# Designing a minibinder for ATP synthase subunit delta

The target is subunit delta of ATP synthase from Lachnospiraceae, or possibly one domain of it.

Target sequence: MPAIRYAHVLSELGISGTAVEETEEILEQTKELKEILEHPVITKENKHDIIDRIFPEEMKNFLKVVVDNGKVDIVMEIFGAYEELEKKRAKIATAKLRYVTLPSEEQKKKMETFICKTFAADGVSWEMKEDPELLGGFILLVDGKEYDYSMAGRLNRLEQTLMRR

The starting design is an 82-residue helical minibinder: MALEDLFSLLDPEKAAFFKRILEEGERAYEEGGMTAEKAEELAEKLRQAEEEWSEDEDEEDAEKLKIAALILYVIFRVKARR

In silico complex, binder last:
């Protein structure tokens, strides 16, 4: 896929997320810009001058390459593939915790160590929410996997086991 | 300047006009005065010139006029947001 190839190049350039986001916004809000950058009457040199006038400094050379190779028509696909590559490179796990009693710093560090080891992550970003309905303990959700260590969960599993008898 | 070369596809009077409008917009941007109102003022000048001149031009020359006006309009609109 050509879009994936260009996205790898963009990712390797190390451009700030702000510059990429601003570039996407300009292209989304100004539909006429694609028409101009693809227009056969407008020379590559003129298209480069237009790019120099309106896009962030970090993005100019990449966009000139996209224009020169006639790939403006897939530029939004390129940005989509780039975003997926950047998610994979971030290595920060998002952990959602539902709890009854706020975990101590020691407990939090232990959970971070478990998460980093289990999910090959370099750090953890926490989203914590108190939930008294758990009756005690906690429920940890990371990368679609749920770890239910709540008292409510234990009672529910026990009830199910007794009801099967 | 490469963009000014595009204006040179027009006769000298029109080329001079578009270069002057571009310079006015660049000056406004550098001085912090490229507001939405300023961009619309410049866009109206472009629209009026395009309308006045296109009535007497053949199809090819009218198209060049439209392209020049569109390019400047897009540049001013983007810069007014930044």
């Amino acid at each position: 896929m050509p879009a994936i190839r260009y996205a790898h190049v963009l990712s390797e350039l190390g451009i700030s997320g702000t510059a990429v986001e601003e570039t996407e916004e300009i292209l989304e809000q100004t539909k006429e810009l694609k028409e101009i950058l693809e227009h056969p009457v407008i020379t590559k040199e003129n298209k480069h001058d237009i790019i120099d006038r309106i896009f962030p400094e970090e993005m100019k050379n990449f966009l000139k390459v996209v224009v020169d190779n006639g790939k403006v028509d897939i530029v939004m696909e390129i940005f989509g593939a780039y975003e997926e590559l950047e998610k994979k490179r971030a290595k920060i796990a998002t952990a959602k915790l539902r709890y009854v009693t706020l975990p101590s710093e020691e407990q939090k560090k232990k959970m971070e160590t478990f998460i980093c080891k289990t999910f090959a992550a370099d750090g953890v970003s926490w989203e914590m929410k108190e939930d008294p309905e758990l009756l005690g303990g906690f429920i940890l959700l990371v990368d679609g996997k749920e770890y239910d260590y709540s008292m409510a969960g234990r009672l529910n599993r026990l009830e199910q086991t007794l009801m099967r008898r | 300047m490469a963009l000014e070369d595009l204006f040179s596809l027009l006769d000298p009077e029109k080329a001079a006009f578009f270069k002057r409008i571009l310079e006015e917009g660049e000056r406004a941007y550098e001085e912090g005065g490229m507001t939405a109102e300023k961009a619309e003022e410049l866009a109206e000048k472009l629209r009026q010139a395009e309308e006045e001149w296109s009535e007497d031009e053949d199809e090819e020359d009218a198209e060049k006029l439209k392209i020049a006006a569109l390019i400047l309009y897009v540049i001013f609109r983007v810069k007014a947001r930044r």

The site runs roughly from the target's Glu22 to Ile54, where helices and connecting loops present a mix of hydrophobic and charged side chains. The binder faces it mainly with helix 4, joined by helices 1 and 2. All structures and effects on binding here are computed predictions, not measurements. Every mutation is in the binder, and each variant is built on and compared with the current lead, the best design so far.

## Ile67 to Leu and Val78 to Ile

Introducing these helix 4 mutations increases predicted affinity. Leu67 keeps the old contacts with the target's His39, Val41 and Ile42, while Ile78, one carbon larger than valine, still meets the target's Ile26, Thr30 and Ile54. A snugger fit is plausible, but neither mutation can be credited alone. This variant becomes the current lead.

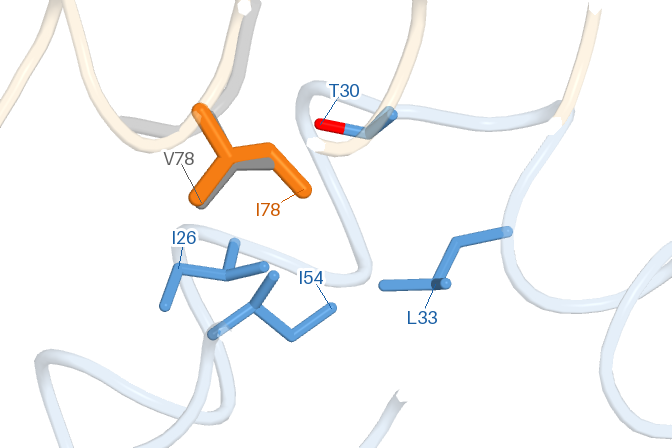
Val78 to Ile beside the target's Ile26, Thr30, Leu33 and Ile54, with the old side chain gray, the new one orange and target residues blue. Throughout, dashed lines are the polar contacts of just the one model drawn; the text counts only contacts that most of the models share.

## Ile75 to Val

What this variant does to predicted binding is reduce it. Ile75, in helix 4, rests against the target's Ile54, which the shorter valine only grazes. The missing carbon probably leaves a gap, and Ile75 stays.

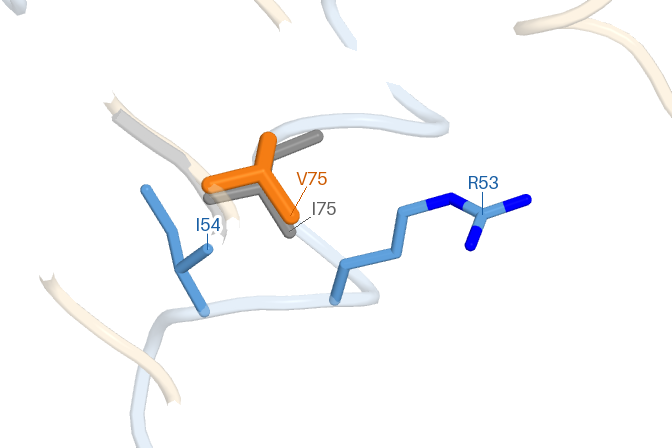
Ile75 to Val, with the target's Arg53 and Ile54.

## Leu3 to Val

As a result of this helix 1 mutation, predicted affinity is lost. Valine preserves the backbone hydrogen bond to the target's Asp49 and the contact with its Ile50, but no longer reaches its Arg53. Leucine's length seems useful, and it is kept.

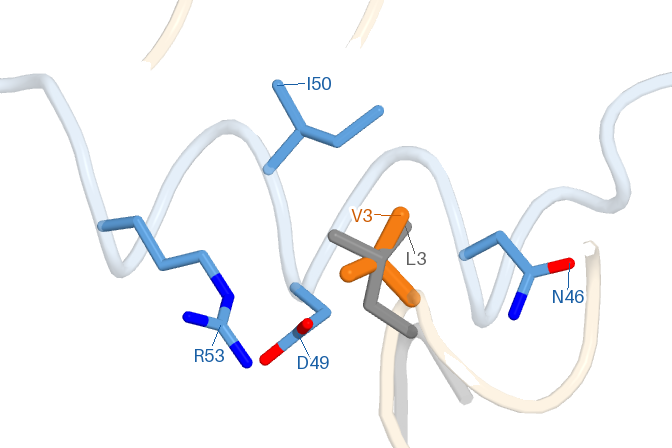
Leu3 to Val, with the target's Asn46, Asp49, Ile50 and Arg53.

## Val74 to Ala

Swapping in alanine is expected to leave a much weaker binder. Val74, midway along helix 4, nestles against the target's Thr30 and Ile36, whereas alanine contacts only its Glu32. Removing the branched side chain likely hollows out the middle of the interface, so Val74 remains.

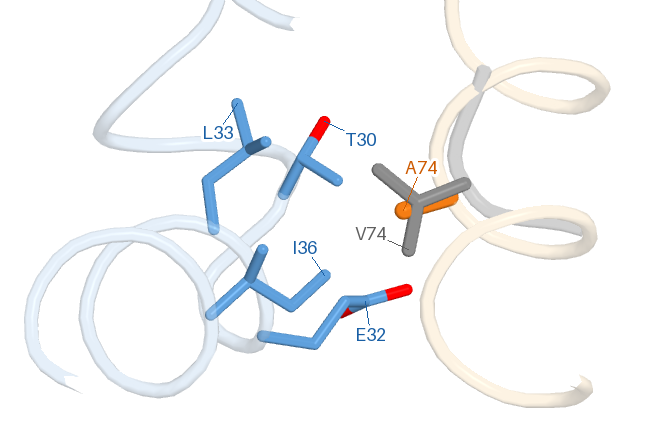
Val74 to Ala, with the target's Thr30, Glu32, Leu33 and Ile36.

## Ile71 to Met

Introducing methionine sharply decreases predicted affinity. Ile71, in helix 4, sits among the target's Ile36, Ile42 and Ile50. The variant cannot be placed reliably on the target, so its contacts are unknown. A long, flexible chain may suit this cluster less than a compact, branched one. The lead is unchanged.

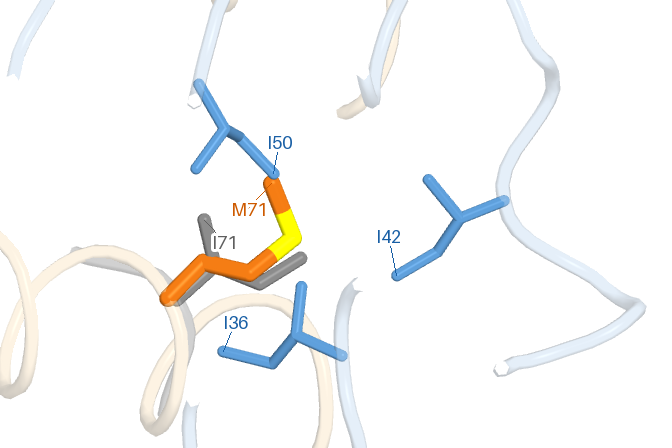
Ile71 to Met, with the target's Ile36, Ile42 and Ile50.

## Glu4 to Leu and Glu26 to Lys

This variant greatly reduces predicted binding and is set aside. In the lead, Glu4 in helix 1 lies near the target's like-charged Asp49, and Glu26 in helix 2 forms a salt bridge with its Arg53. No trustworthy arrangement emerges for the variant. Lysine could repel the arginine, but the two mutations cannot be separated here.

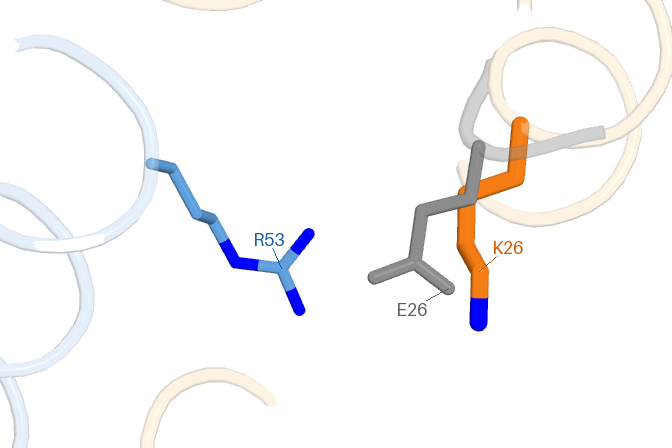
Glu26 to Lys, with the target's Arg53.

## Leu3 to Ala

With alanine at position 3, predicted affinity is lost. The hydrogen bond to the target's Asp49 and the contact with its Ile50 disappear, leaving a faint touch on its Arg53. The binder's Asp5 and Leu6 pick up the target's Asn46 and Ile50, respectively, apparently without compensating. As with valine, shortening seems costly, and Leu3 stays.

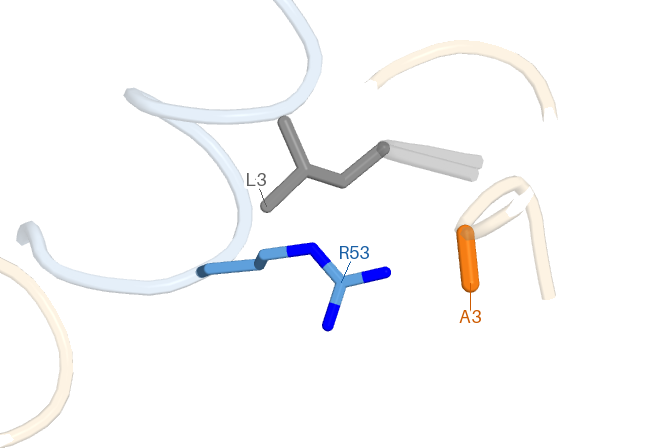
Leu3 to Ala near the target's Arg53, with the old binder laid onto the new pose.

## Lys79 to Glu

Swapping in glutamate is expected to leave a weaker binder. This helix 4 position trades a hydrogen bond to the backbone of the target's Arg53 for a salt bridge with that residue. However, the binder's Leu3 and Leu22 lose their hold on Arg53, and Leu3 loses its bond to the target's Asp49. These losses may outweigh the bridge and the new contacts elsewhere. The mutation is dropped.

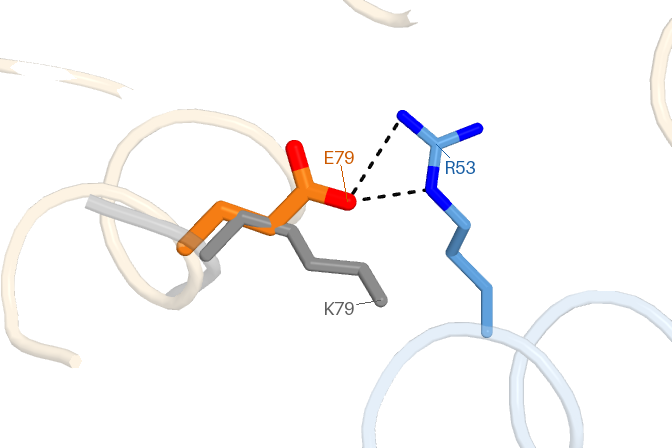
Lys79 to Glu, with the target's Arg53.

## Leu67 to Pro

Introducing proline strongly decreases predicted affinity. It still meets the target's His39 and Ile42 but loses Val41. Proline also lacks the backbone hydrogen donor that a helix relies on, so it may distort helix 4. Leu67 is retained.

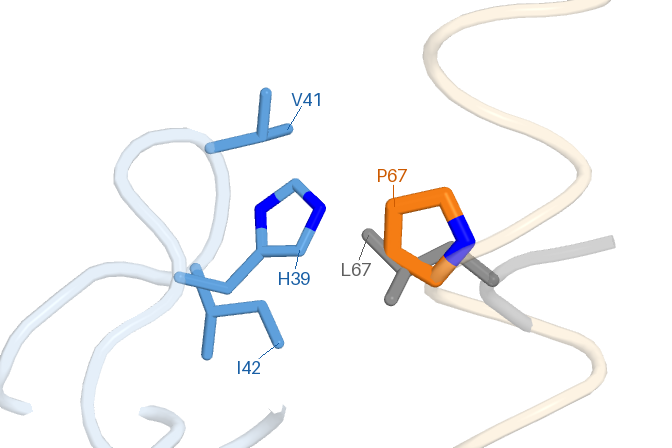
Leu67 to Pro, with the target's His39, Val41 and Ile42.

## Glu26 to Phe

What this variant does to predicted binding is reduce it greatly. The salt bridge to the target's Arg53 gives way to a glancing aromatic contact. This single mutation suggests that the negative charge matters, consistent with the earlier lysine variant. Glu26 stays.

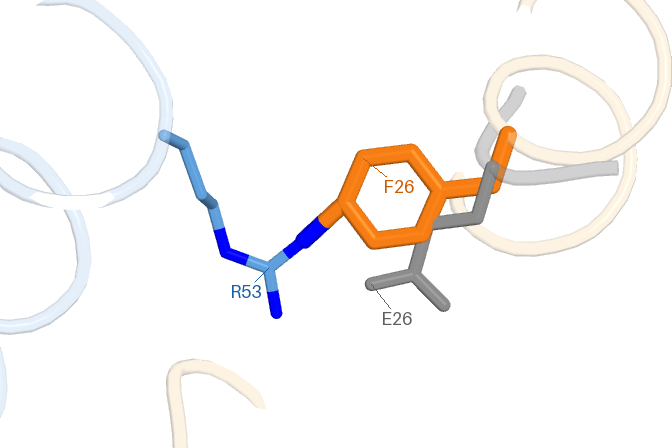
Glu26 to Phe, with the target's Arg53.

## Lys79 to Trp

As a result of this mutation, a great deal of predicted affinity is gained. Tryptophan preserves the hydrogen bond to the backbone of the target's Arg53 and also lies against that residue. Its broad ring probably supplies a surface that neither lysine nor glutamate offers. This variant becomes the current lead.

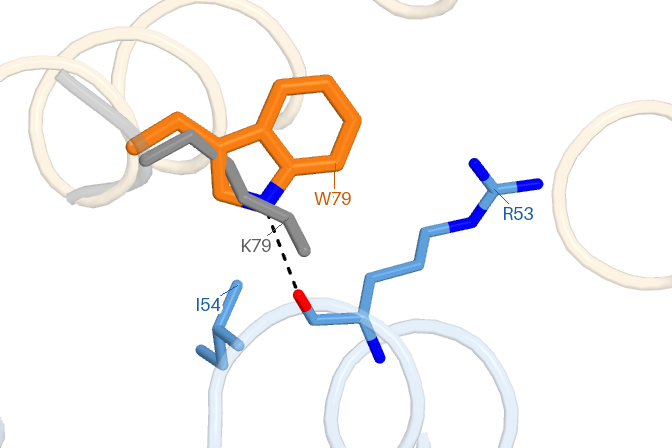
Lys79 to Trp, with the target's Arg53 and Ile54.

## Ala2 to Val and Arg77 to Tyr

Swapping in this pair is expected to leave a weaker binder. Ala2, in the N-terminal loop, contacts the target's Glu45 and Asp49 and makes a backbone hydrogen bond with its Asn46. Valine merely brushes Asn46 and Asp49. In helix 4, Tyr77 gives up the salt bridge to the target's Glu32 and finds no consistent partner. Either loss could be responsible, and neither mutation is kept.

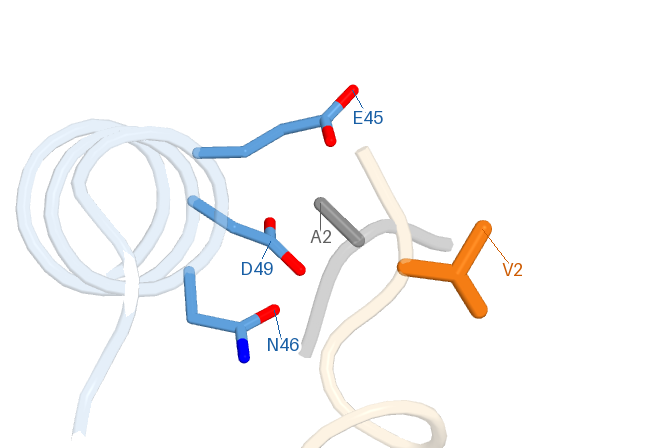
Ala2 to Val, with the target's Glu45, Asn46 and Asp49.

## Asp5 to His and Leu22 to Trp

Introducing these mutations sharply decreases predicted affinity. Position 5, in helix 1, still skims the target's Asn46, and position 22, in helix 2, still leans on its Arg53. The binder's Leu3 loses the target's Ile50, but the contacts do not explain so large a drop. The lead stands.

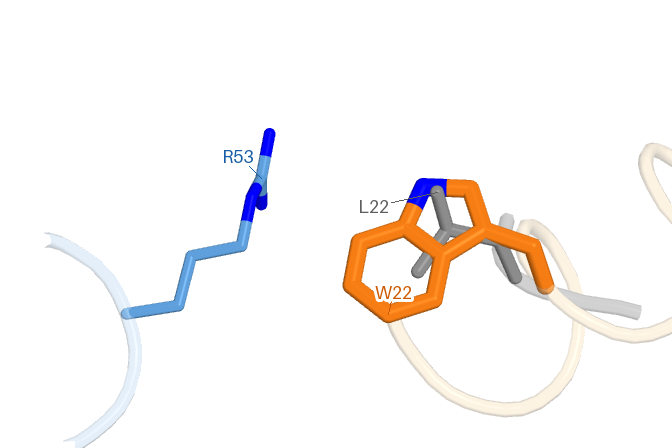
Leu22 to Trp, with the target's Arg53.

## Arg82 to Tyr

This variant does essentially nothing to predicted binding. The terminal arginine forms a salt bridge with the target's Glu22, and contacts its Ile54 while hydrogen bonding to that residue's backbone. Tyrosine instead lies along the target's Glu22, Glu25 and Ile26, hydrogen bonding to Glu25. Meanwhile, the binder's Arg81 trades its bond to the target's Gln29 for a salt bridge with Glu25. The exchanges seem to cancel, and Arg82 stays.

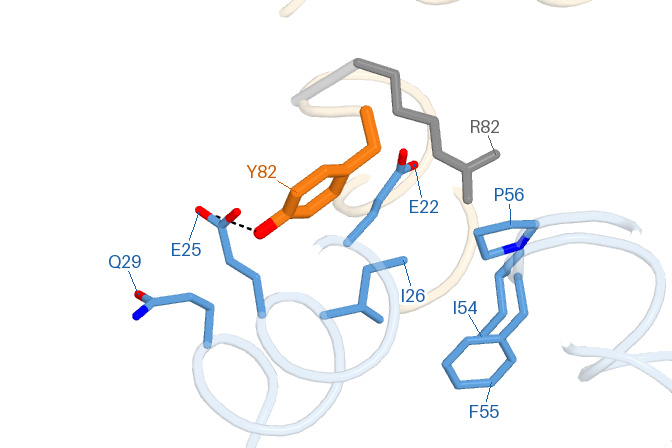
Arg82 to Tyr, with nearby target residues including Glu22, Glu25, Ile26 and Ile54.

## Leu6 to Phe

As a result of this helix 1 mutation, predicted affinity is gained. Leucine hardly reaches the target's Ile42 and Asn46, whereas phenylalanine settles against its Val41 and Ile42. The binder's Glu63 also gains a hydrogen bond to the target's His39. The larger ring likely covers the hydrophobic loop better, and the mutation is carried forward.

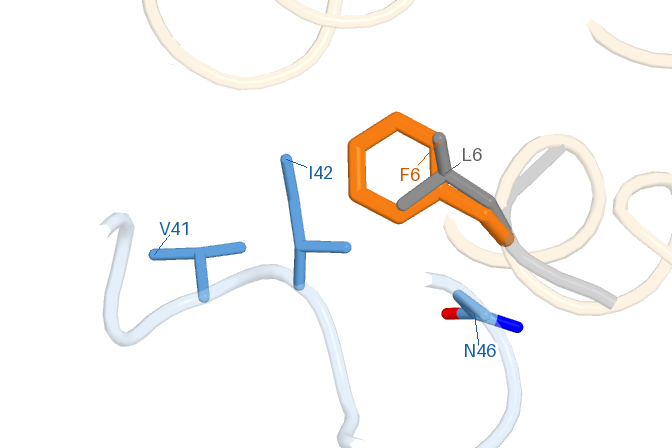
Leu6 to Phe, with the target's Val41, Ile42 and Asn46.

## The final design

The best design combines Leu6 to Phe, Ile67 to Leu, Val78 to Ile and Lys79 to Trp. It is predicted to bind far better than the start, with a confidently modelled interface.

Final sequence: MALEDFFSLLDPEKAAFFKRILEEGERAYEEGGMTAEKAEELAEKLRQAEEEWSEDEDEEDAEKLKLAALILYVIFRIWARR

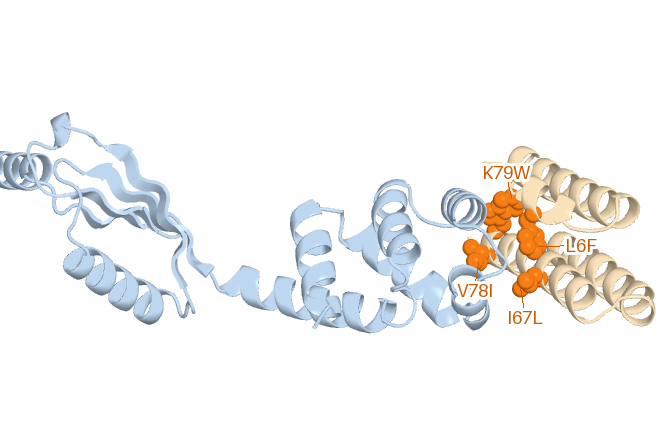
The whole final complex, with the target pale blue, the binder pale orange and side chains that differ from the start as orange spheres.

## What this target wants

The predictions favor a branched hydrophobic stripe along binder helix 4. Leu67, Ile71, Val74, Ile75 and Ile78 cover the target's surface from Val41 and Ile42, across Ile36 and Ile50, to Ile26 and Ile54. In binder helix 1, they favor a full-length leucine at 3 and an aromatic ring at 6. Around the target's Arg53, they favor a negative charge at binder position 26 and tryptophan at 79. Binder position 82 accepts arginine or tyrosine.

They disfavor shorter side chains at binder positions 3, 74 and 75, methionine at 71, proline at 67, and replacing Glu26. Glutamate at 79 is also disfavored, a reminder to weigh any new salt bridge against the contacts it displaces.